# Shaping a nanobody against a Bartonella glycosyl hydrolase

The target is a glycosyl hydrolase family 65 protein from Bartonella raoultii, possibly just one domain of it.

Target sequence: TGSAGWFYRAATQAILGINRQDDQLFLDPHLPSFWHECEVKMRFHDAVYTIKMKWGTENVLHVDGKKYAEIHTRIPLQKIGKHEIICILKSSKQKK

Starting nanobody: EVQLVESGGGLVQAGGSLRLSCVASGITISGHFLAWYRQPPGNERDWVATIWRGSIAYADSVKGRFTVSRDNAKNTLYLQMNSLEPEDTATYYCWDNDYGIWGQGTLVTVSS

Modelled complex:
Amino acid sequence: TGSAGWFYRAATQAILGINRQDDQLFLDPHLPSFWHECEVKMRFHDAVYTIKMKWGTENVLHVDGKKYAEIHTRIPLQKIGKHEIICILKSSKQKK
Amino acid sequence: EVQLVESGGGLVQAGGSLRLSCVASGITISGHFLAWYRQPPGNERDWVATIWRGSIAYADSVKGRFTVSRDNAKNTLYLQMNSLEPEDTATYYCWDNDYGIWGQGTLVTVSS
């Protein structure tokens, strides 16, 4: 069942490939094939990161409005403010 | 038939403004991850702006001067371009990542 929603769990973040280590966020994004999109909120000190993921035809990674060339990367986390991460995953199940 | 068609390009003086439109037919773009790109003469396509629901992002070179928006009722993506500079001269393309299609482009020429 496809869904969009809020969830805030360490195990869920690990399944989605969103792994924090110290002040770095390691991204190896995955989204279950039956979900159309999801949204995860992650707190880091006084900062809140909203991480939005969906399927698309080309990979995209934006962090606070900055485009990244690859979605498998690490980013430094900021300790205050509201931040946004947008990740579009290329689907291998595209219709021909 | 599925297509994206850009319009609104033309010749404008530096400091001027233009509004580009990208009209989609054969698909509904509501909720889609949409972007504007531009290709300066003799160069690669460069990312300009992205819109997905309430999330908007801009390339540093256009931030504060360009505004992306959409009108779901008209199935149209817009790019408002203000304070245009000669370096903004390019063919502008819209892109729908959900469907994997590009428009044909609209030429913007900014004279000094």

The site spans target strands bearing hydrophobic Val60, Ile86 and Ile88 among Glu37, Lys52, Lys54, His62 and Glu84, with Thr57, Glu58, Gly65 and Lys67 in loops. Every structure and outcome here is a computational prediction, not an assay result.

Numbering is sequential along each chain, not an antibody scheme. Replacements are always in the binder, and each variant is compared with the template, the best design so far.

## Asn97Arg

The binder's Asn97, in CDR3, hydrogen-bonds repeatedly with the target's Thr57 and Glu58. What is the predicted consequence of arginine here?

A steep decline, with no reliable pose. A long arginine probably cannot reproduce asparagine's close bonding to the loop backbone.

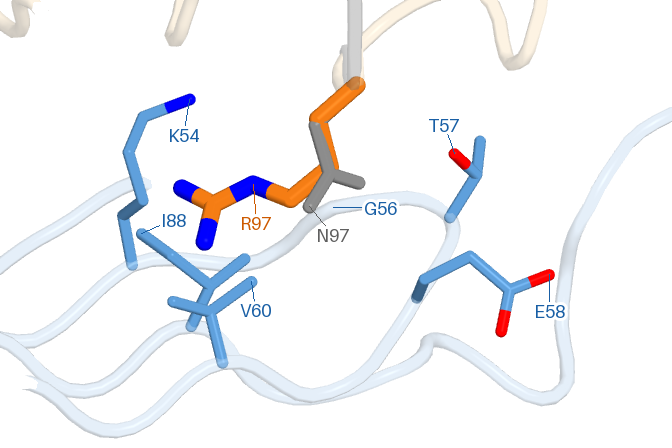
Asn97Arg laid on the template's pose near target Thr57 and Glu58, with the old side chain gray, the new orange and target residues blue. The close-ups each come from a single predicted structure, whose polar contacts are dashed; the text follows the consensus of the predictions, so the two can differ.

## Phe33Asn

In CDR1, Phe33 rests against the target's Val60 and Ile88. With asparagine, is predicted binding tightened or loosened?

Greatly loosened, and the model cannot place the binder confidently. A small polar amide seems a poor cover for these hydrophobic residues.

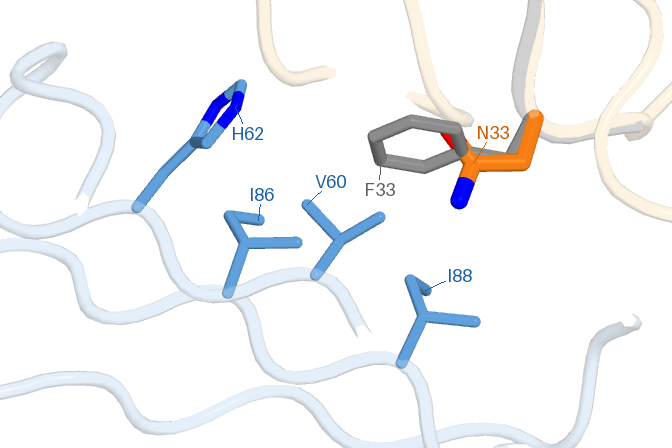
Phe33Asn laid on the template's pose near target Val60 and Ile88.

## Arg53Asp

Arg53, in CDR2, forms a salt bridge with the target's Glu37. In the model, does aspartate tighten or loosen the complex?

It loosens it severely, leaving the pose uncertain. Losing the bridge may be more than this template can absorb.

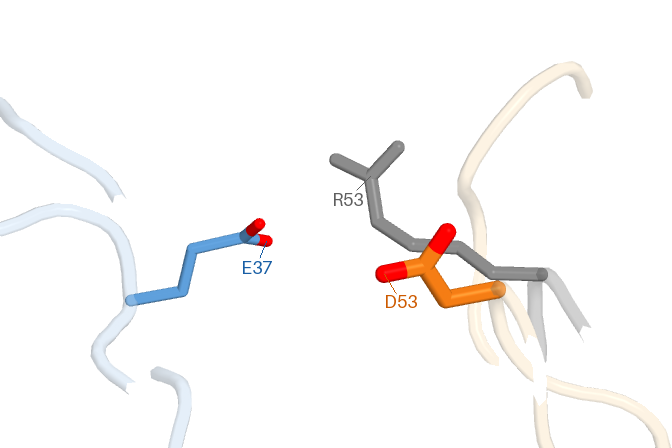
Arg53Asp laid on the template's pose near target Glu37.

## Trp52Phe

CDR2's Trp52 lies across the target's Lys52, Lys54, Ile86 and Ile88. What does phenylalanine do to predicted binding?

It causes a large decline, and no dependable pose emerges. One ring probably cannot span both lysines and both isoleucines as tryptophan does.

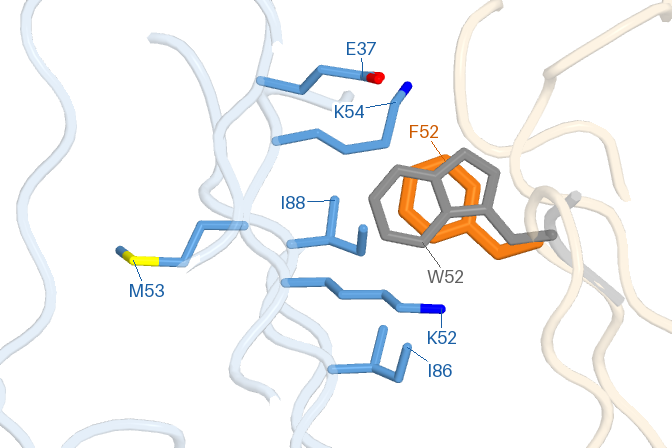
Trp52Phe laid on the template's pose near target Lys52, Lys54, Ile86 and Ile88.

## Tyr99Ala

Tyr99, in CDR3, only grazes the target's Thr57. With alanine, should we expect tighter or looser binding?

Far looser, by the look of it, with no convincing pose. The contacts do not explain this; perhaps the tyrosine supports CDR3's shape.

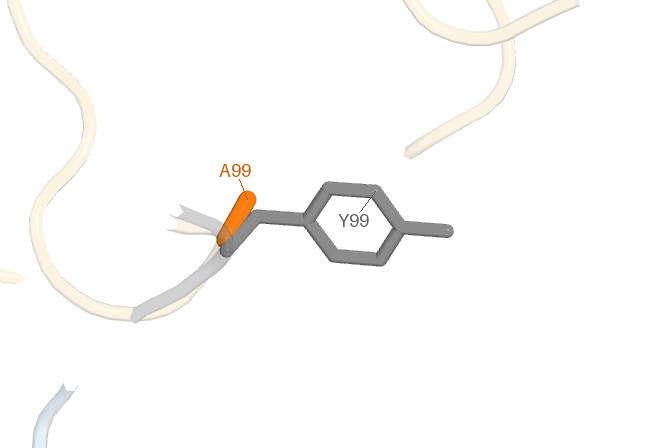
Tyr99Ala laid on the template's pose, with no target residue close enough to draw.

## Phe33Val

Valine now replaces the CDR1 ring that covers the target's Val60 and Ile88. Does the modelled complex tighten or loosen?

It loosens. Val33 touches target Lys54 and Ile88 but misses Val60. The binder's Gly31 gains a backbone hydrogen bond to Lys54, while its Tyr37 loses a bond to target Lys67. Hydrophobicity without reach seems insufficient.

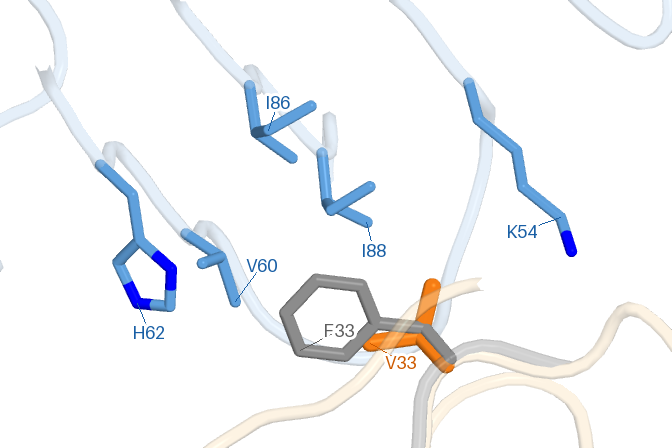
Phe33Val near target Lys54, Val60 and Ile88.

## Ser55Asp

Ser55, in CDR2, hydrogen-bonds to the target's Lys52 and Glu84. How does aspartate affect predicted binding?

It brings a sharp decline and an unresolved pose. A carboxylate might suit the lysine, but would probably repel the glutamate.

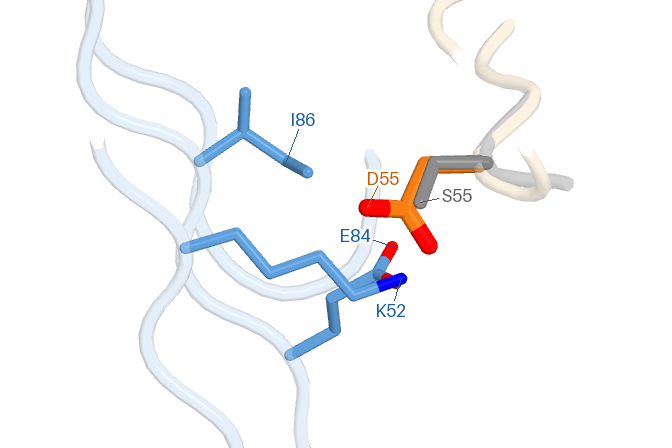
Ser55Asp laid on the template's pose near target Lys52 and Glu84.

## Asp98Phe

CDR3's Asp98 makes a salt bridge with the target's Lys54. With phenylalanine, is predicted binding tightened or loosened?

Much loosened, with no trustworthy placement. The ring cannot pair with the lysine's charge, and its bulk may add to the cost.

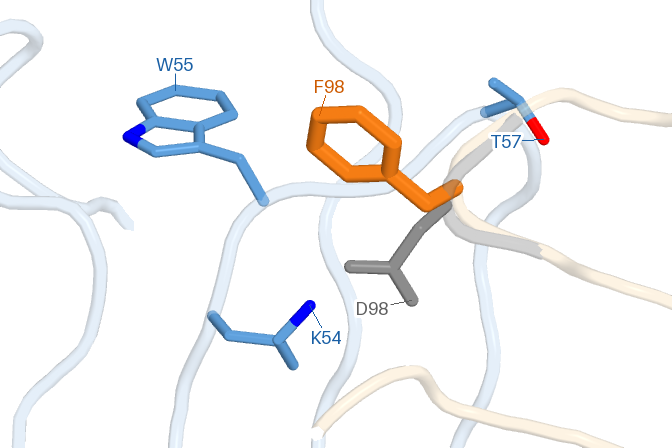
Asp98Phe laid on the template's pose near target Lys54.

## Gly100Asn

Gly100, in CDR3, brushes the target's Thr57. In the model, does asparagine tighten or loosen the complex?

It tightens it. Asn100 settles against target Thr57 and hydrogen-bonds to Glu58, although the binder's Asn97 loses one bond to Thr57. A compact amide appears to suit this polar loop. This variant becomes the template.

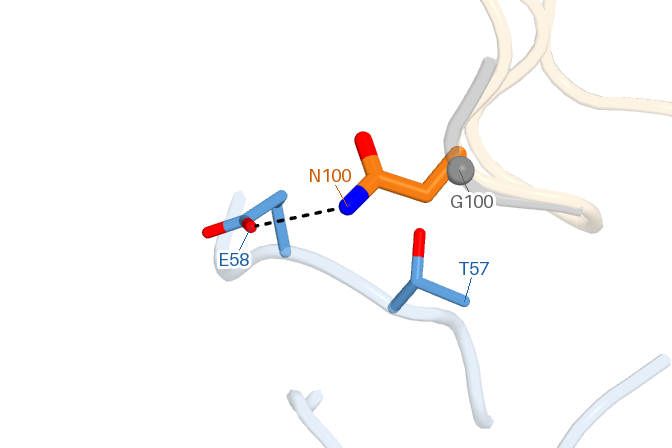
Gly100Asn near target Thr57 and Glu58.

## Phe33Tyr

In this template, CDR1's Phe33 touches the target's Val60, His62 and Ile88. What is the predicted consequence of tyrosine?

Improvement. Tyr33 keeps all three contacts and hydrogen-bonds to His62, which loses its bond to the binder's Thr50. The binder's Asn97 regains its bond to target Thr57. The hydroxyl likely adds a polar anchor without sacrificing ring packing. Tyr33 joins Asn100 in the template.

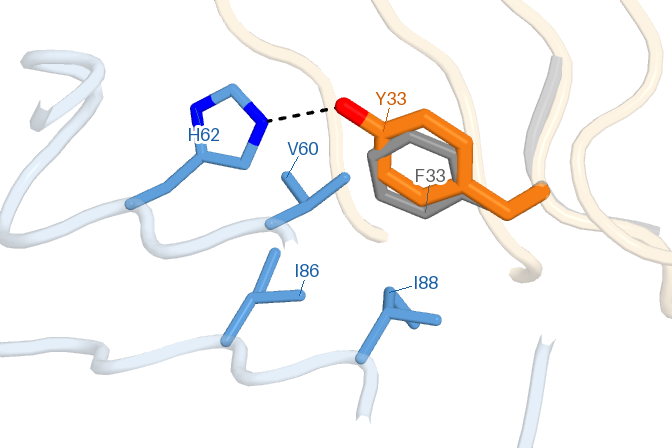
Phe33Tyr near target Val60, His62 and Ile88.

## Ser55Arg

CDR2's Ser55 bonds to the target's Lys52 and Glu84, and now touches Ile86. With arginine, is predicted binding tighter or looser?

Far looser, without a settled pose. Arginine may crowd the spot or repel Lys52. Neither charge tried seems at home beside this oppositely charged pair.

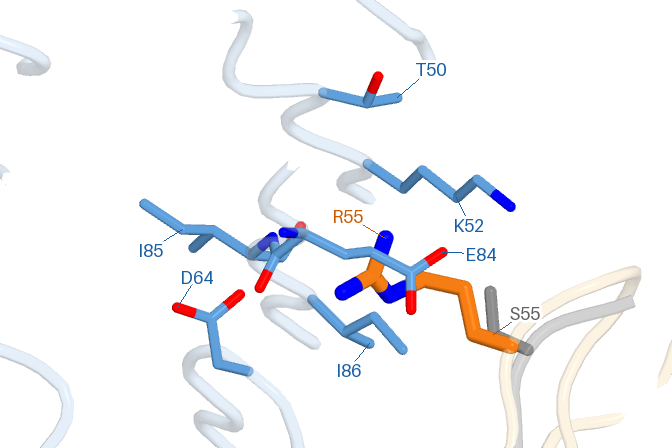
Ser55Arg laid on the template's pose near target Lys52, Glu84 and Ile86.

## Arg53Asp, Gly54Thr, Ala57Tyr and Asn100Gly

In CDR2, Arg53 pairs with the target's Glu37, Gly54 has no steady contact, and Ala57 touches target Gly65. CDR3's Asn100 lies against target Thr57. Do these four replacements tighten or loosen the modelled complex?

They tighten it. The binder's Tyr57 packs against target His62, Gly65 and Ile86 and hydrogen-bonds to Glu84. Its Asp53 and Thr54 only skim target Lys52, and Gly100 grazes target Thr57. Elsewhere, the binder's Gly31 bonds to target Lys54, Tyr33 reaches Ile86 and Asn97 packs against Glu58, while Ser55 leaves Ile86.

The new tyrosine is a plausible contributor, but no replacement can be credited alone. Arg53Asp fared badly by itself, so the bridge to Glu37 seems dispensable only in some settings. All four carry into the template.

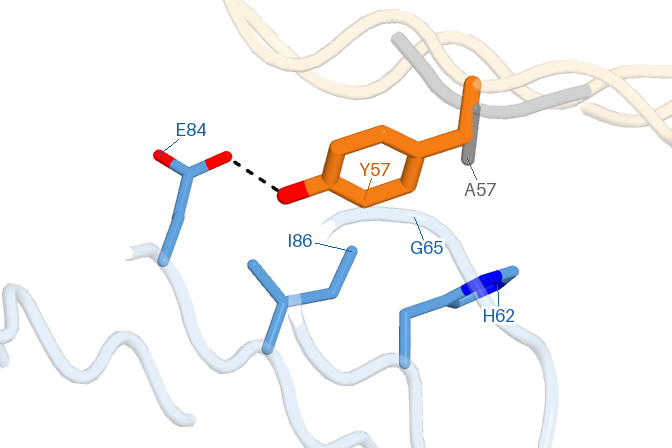
Ala57Tyr near target His62, Gly65, Glu84 and Ile86.

## Thr28Ser, Tyr33Phe, Asp53Arg and Tyr57Ala

CDR1's Thr28 makes no steady contact, and CDR2's Asp53 skims target Lys52. The binder's Tyr33 and Tyr57 both pack against the strands, bonding to target His62 and Glu84 respectively. What do these replacements do to predicted binding?

They produce a large decline. Ser28 stays out of contact, and Arg53 recovers the bridge to target Glu37. Phe33 and Ala57 lack both tyrosine hydrogen bonds and miss target Ile86, with alanine touching only Gly65. The bridge apparently cannot offset these losses, though the effects are not separated.

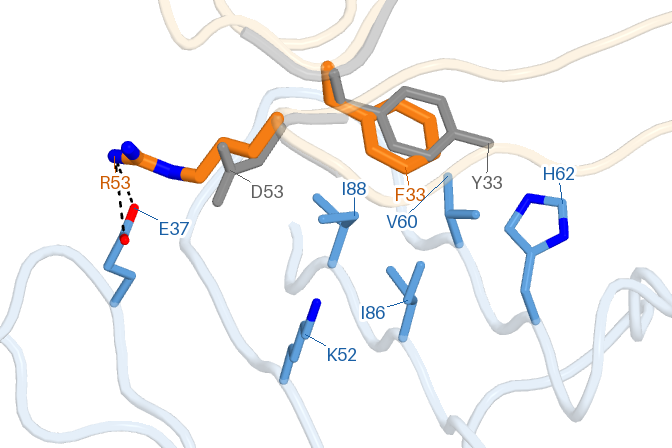
Tyr33Phe and Asp53Arg near target Glu37, Lys52, Val60, His62, Ile86 and Ile88.

## Ser55Ile

CDR2's Ser55 still hydrogen-bonds to the target's Lys52 and Glu84. With isoleucine, is predicted binding tightened or loosened?

Seemingly neither. Ile55 packs against target Lys52 and Ile86, so nonpolar contact may roughly repay the lost bonds. The template keeps serine.

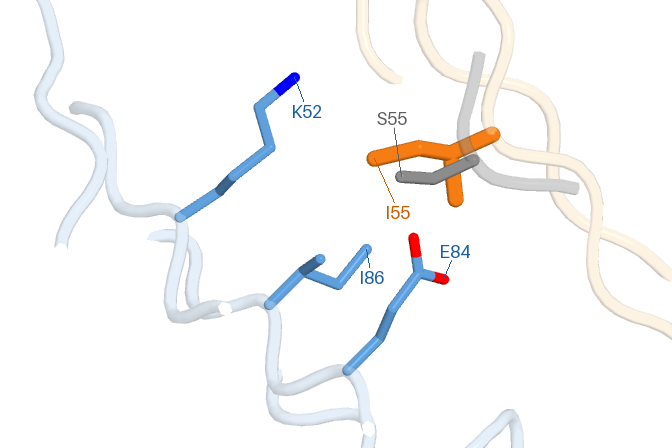
Ser55Ile near target Lys52, Glu84 and Ile86.

## Tyr33Glu, Ser55Thr, Tyr57Asp and Tyr99Leu

The binder's Tyr33 and Tyr57 together cover target Val60, His62, Gly65, Ile86 and Ile88. Its Ser55 bonds to target Lys52 and Glu84, and Tyr99 grazes target Thr57. Does this combination tighten or loosen the modelled complex?

It loosens it drastically, and no credible pose remains. Two acids probably suit the hydrophobic patch poorly, but the other replacements may share the blame.

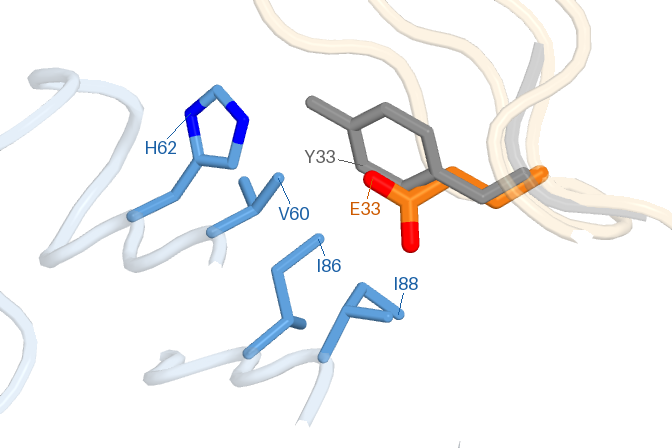
Tyr33Glu laid on the template's pose near target Val60, His62, Ile86 and Ile88.

## Ser55Gly

Glycine removes the CDR2 side chain that bonds to the target's Lys52 and Glu84. What is the predicted consequence?

Decline. Gly55 only brushes Glu84, and the binder's Tyr33 loses target Ile86, although its Asp53 gains a salt bridge to Lys52. Unlike isoleucine, glycine offers no packing in exchange for the bonds, which may explain the difference.

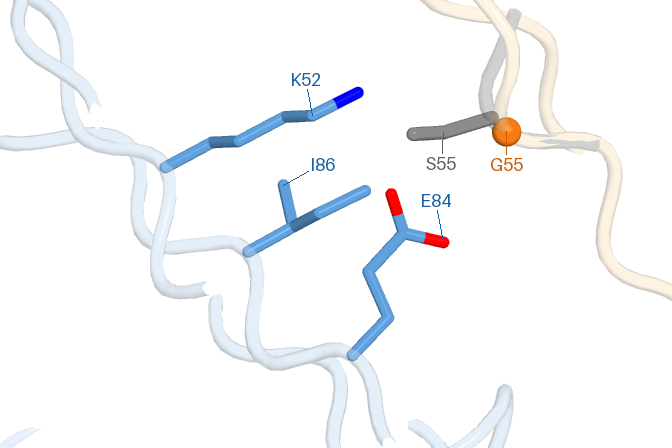
Ser55Gly near target Lys52, Glu84 and Ile86.

## Gly100Leu

CDR3's Gly100 lightly touches the target's Thr57. With leucine, is predicted binding tightened or loosened?

Greatly loosened. Leu100 packs against Thr57, but the binder's Tyr33 and Asn97 lose their packing with target Ile86 and Glu58 respectively. Asparagine helped in an earlier template, so the trouble may be nonpolar bulk beside a polar loop.

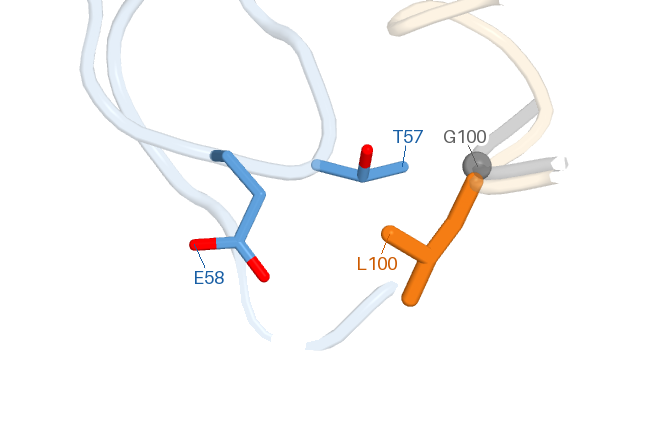
Gly100Leu near target Thr57 and Glu58.

## What this target wants

The best design carries Phe33Tyr, Arg53Asp, Gly54Thr and Ala57Tyr, with position 100 back at glycine. It is predicted to bind far better than the starting nanobody, with a confidently modelled interface.

Final sequence: EVQLVESGGGLVQAGGSLRLSCVASGITISGHYLAWYRQPPGNERDWVATIWDTSIYYADSVKGRFTVSRDNAKNTLYLQMNSLEPEDTATYYCWDNDYGIWGQGTLVTVSS

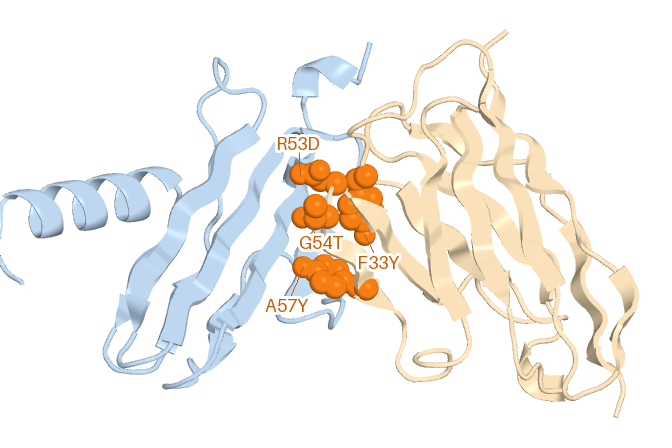
The final complex, with the target pale blue, the binder pale orange and side chains that differ from the start as orange spheres.

The predictions favor large aromatics over the target's strands. Binder position 33 does best with tyrosine, covering Val60, Ile86 and Ile88 while bonding to His62. Position 52 prefers tryptophan to phenylalanine. Tyr57 adds packing and a bond to target Glu84, though its benefit is never isolated. The binder's Trp47 and Trp95 also pack against the target but go untested.

Around these rings, the predictions favor Asn97 for the target's Thr57–Glu58 loop, Asp98 for its Lys54, and an uncharged serine or isoleucine at binder position 55. The best charge at position 53 appears to depend on the rest of the binder.

They argue against small or polar nonaromatic residues at binder position 33, charge or glycine at 55, and leucine at 100. They also favor keeping Tyr99, even though it scarcely meets the target.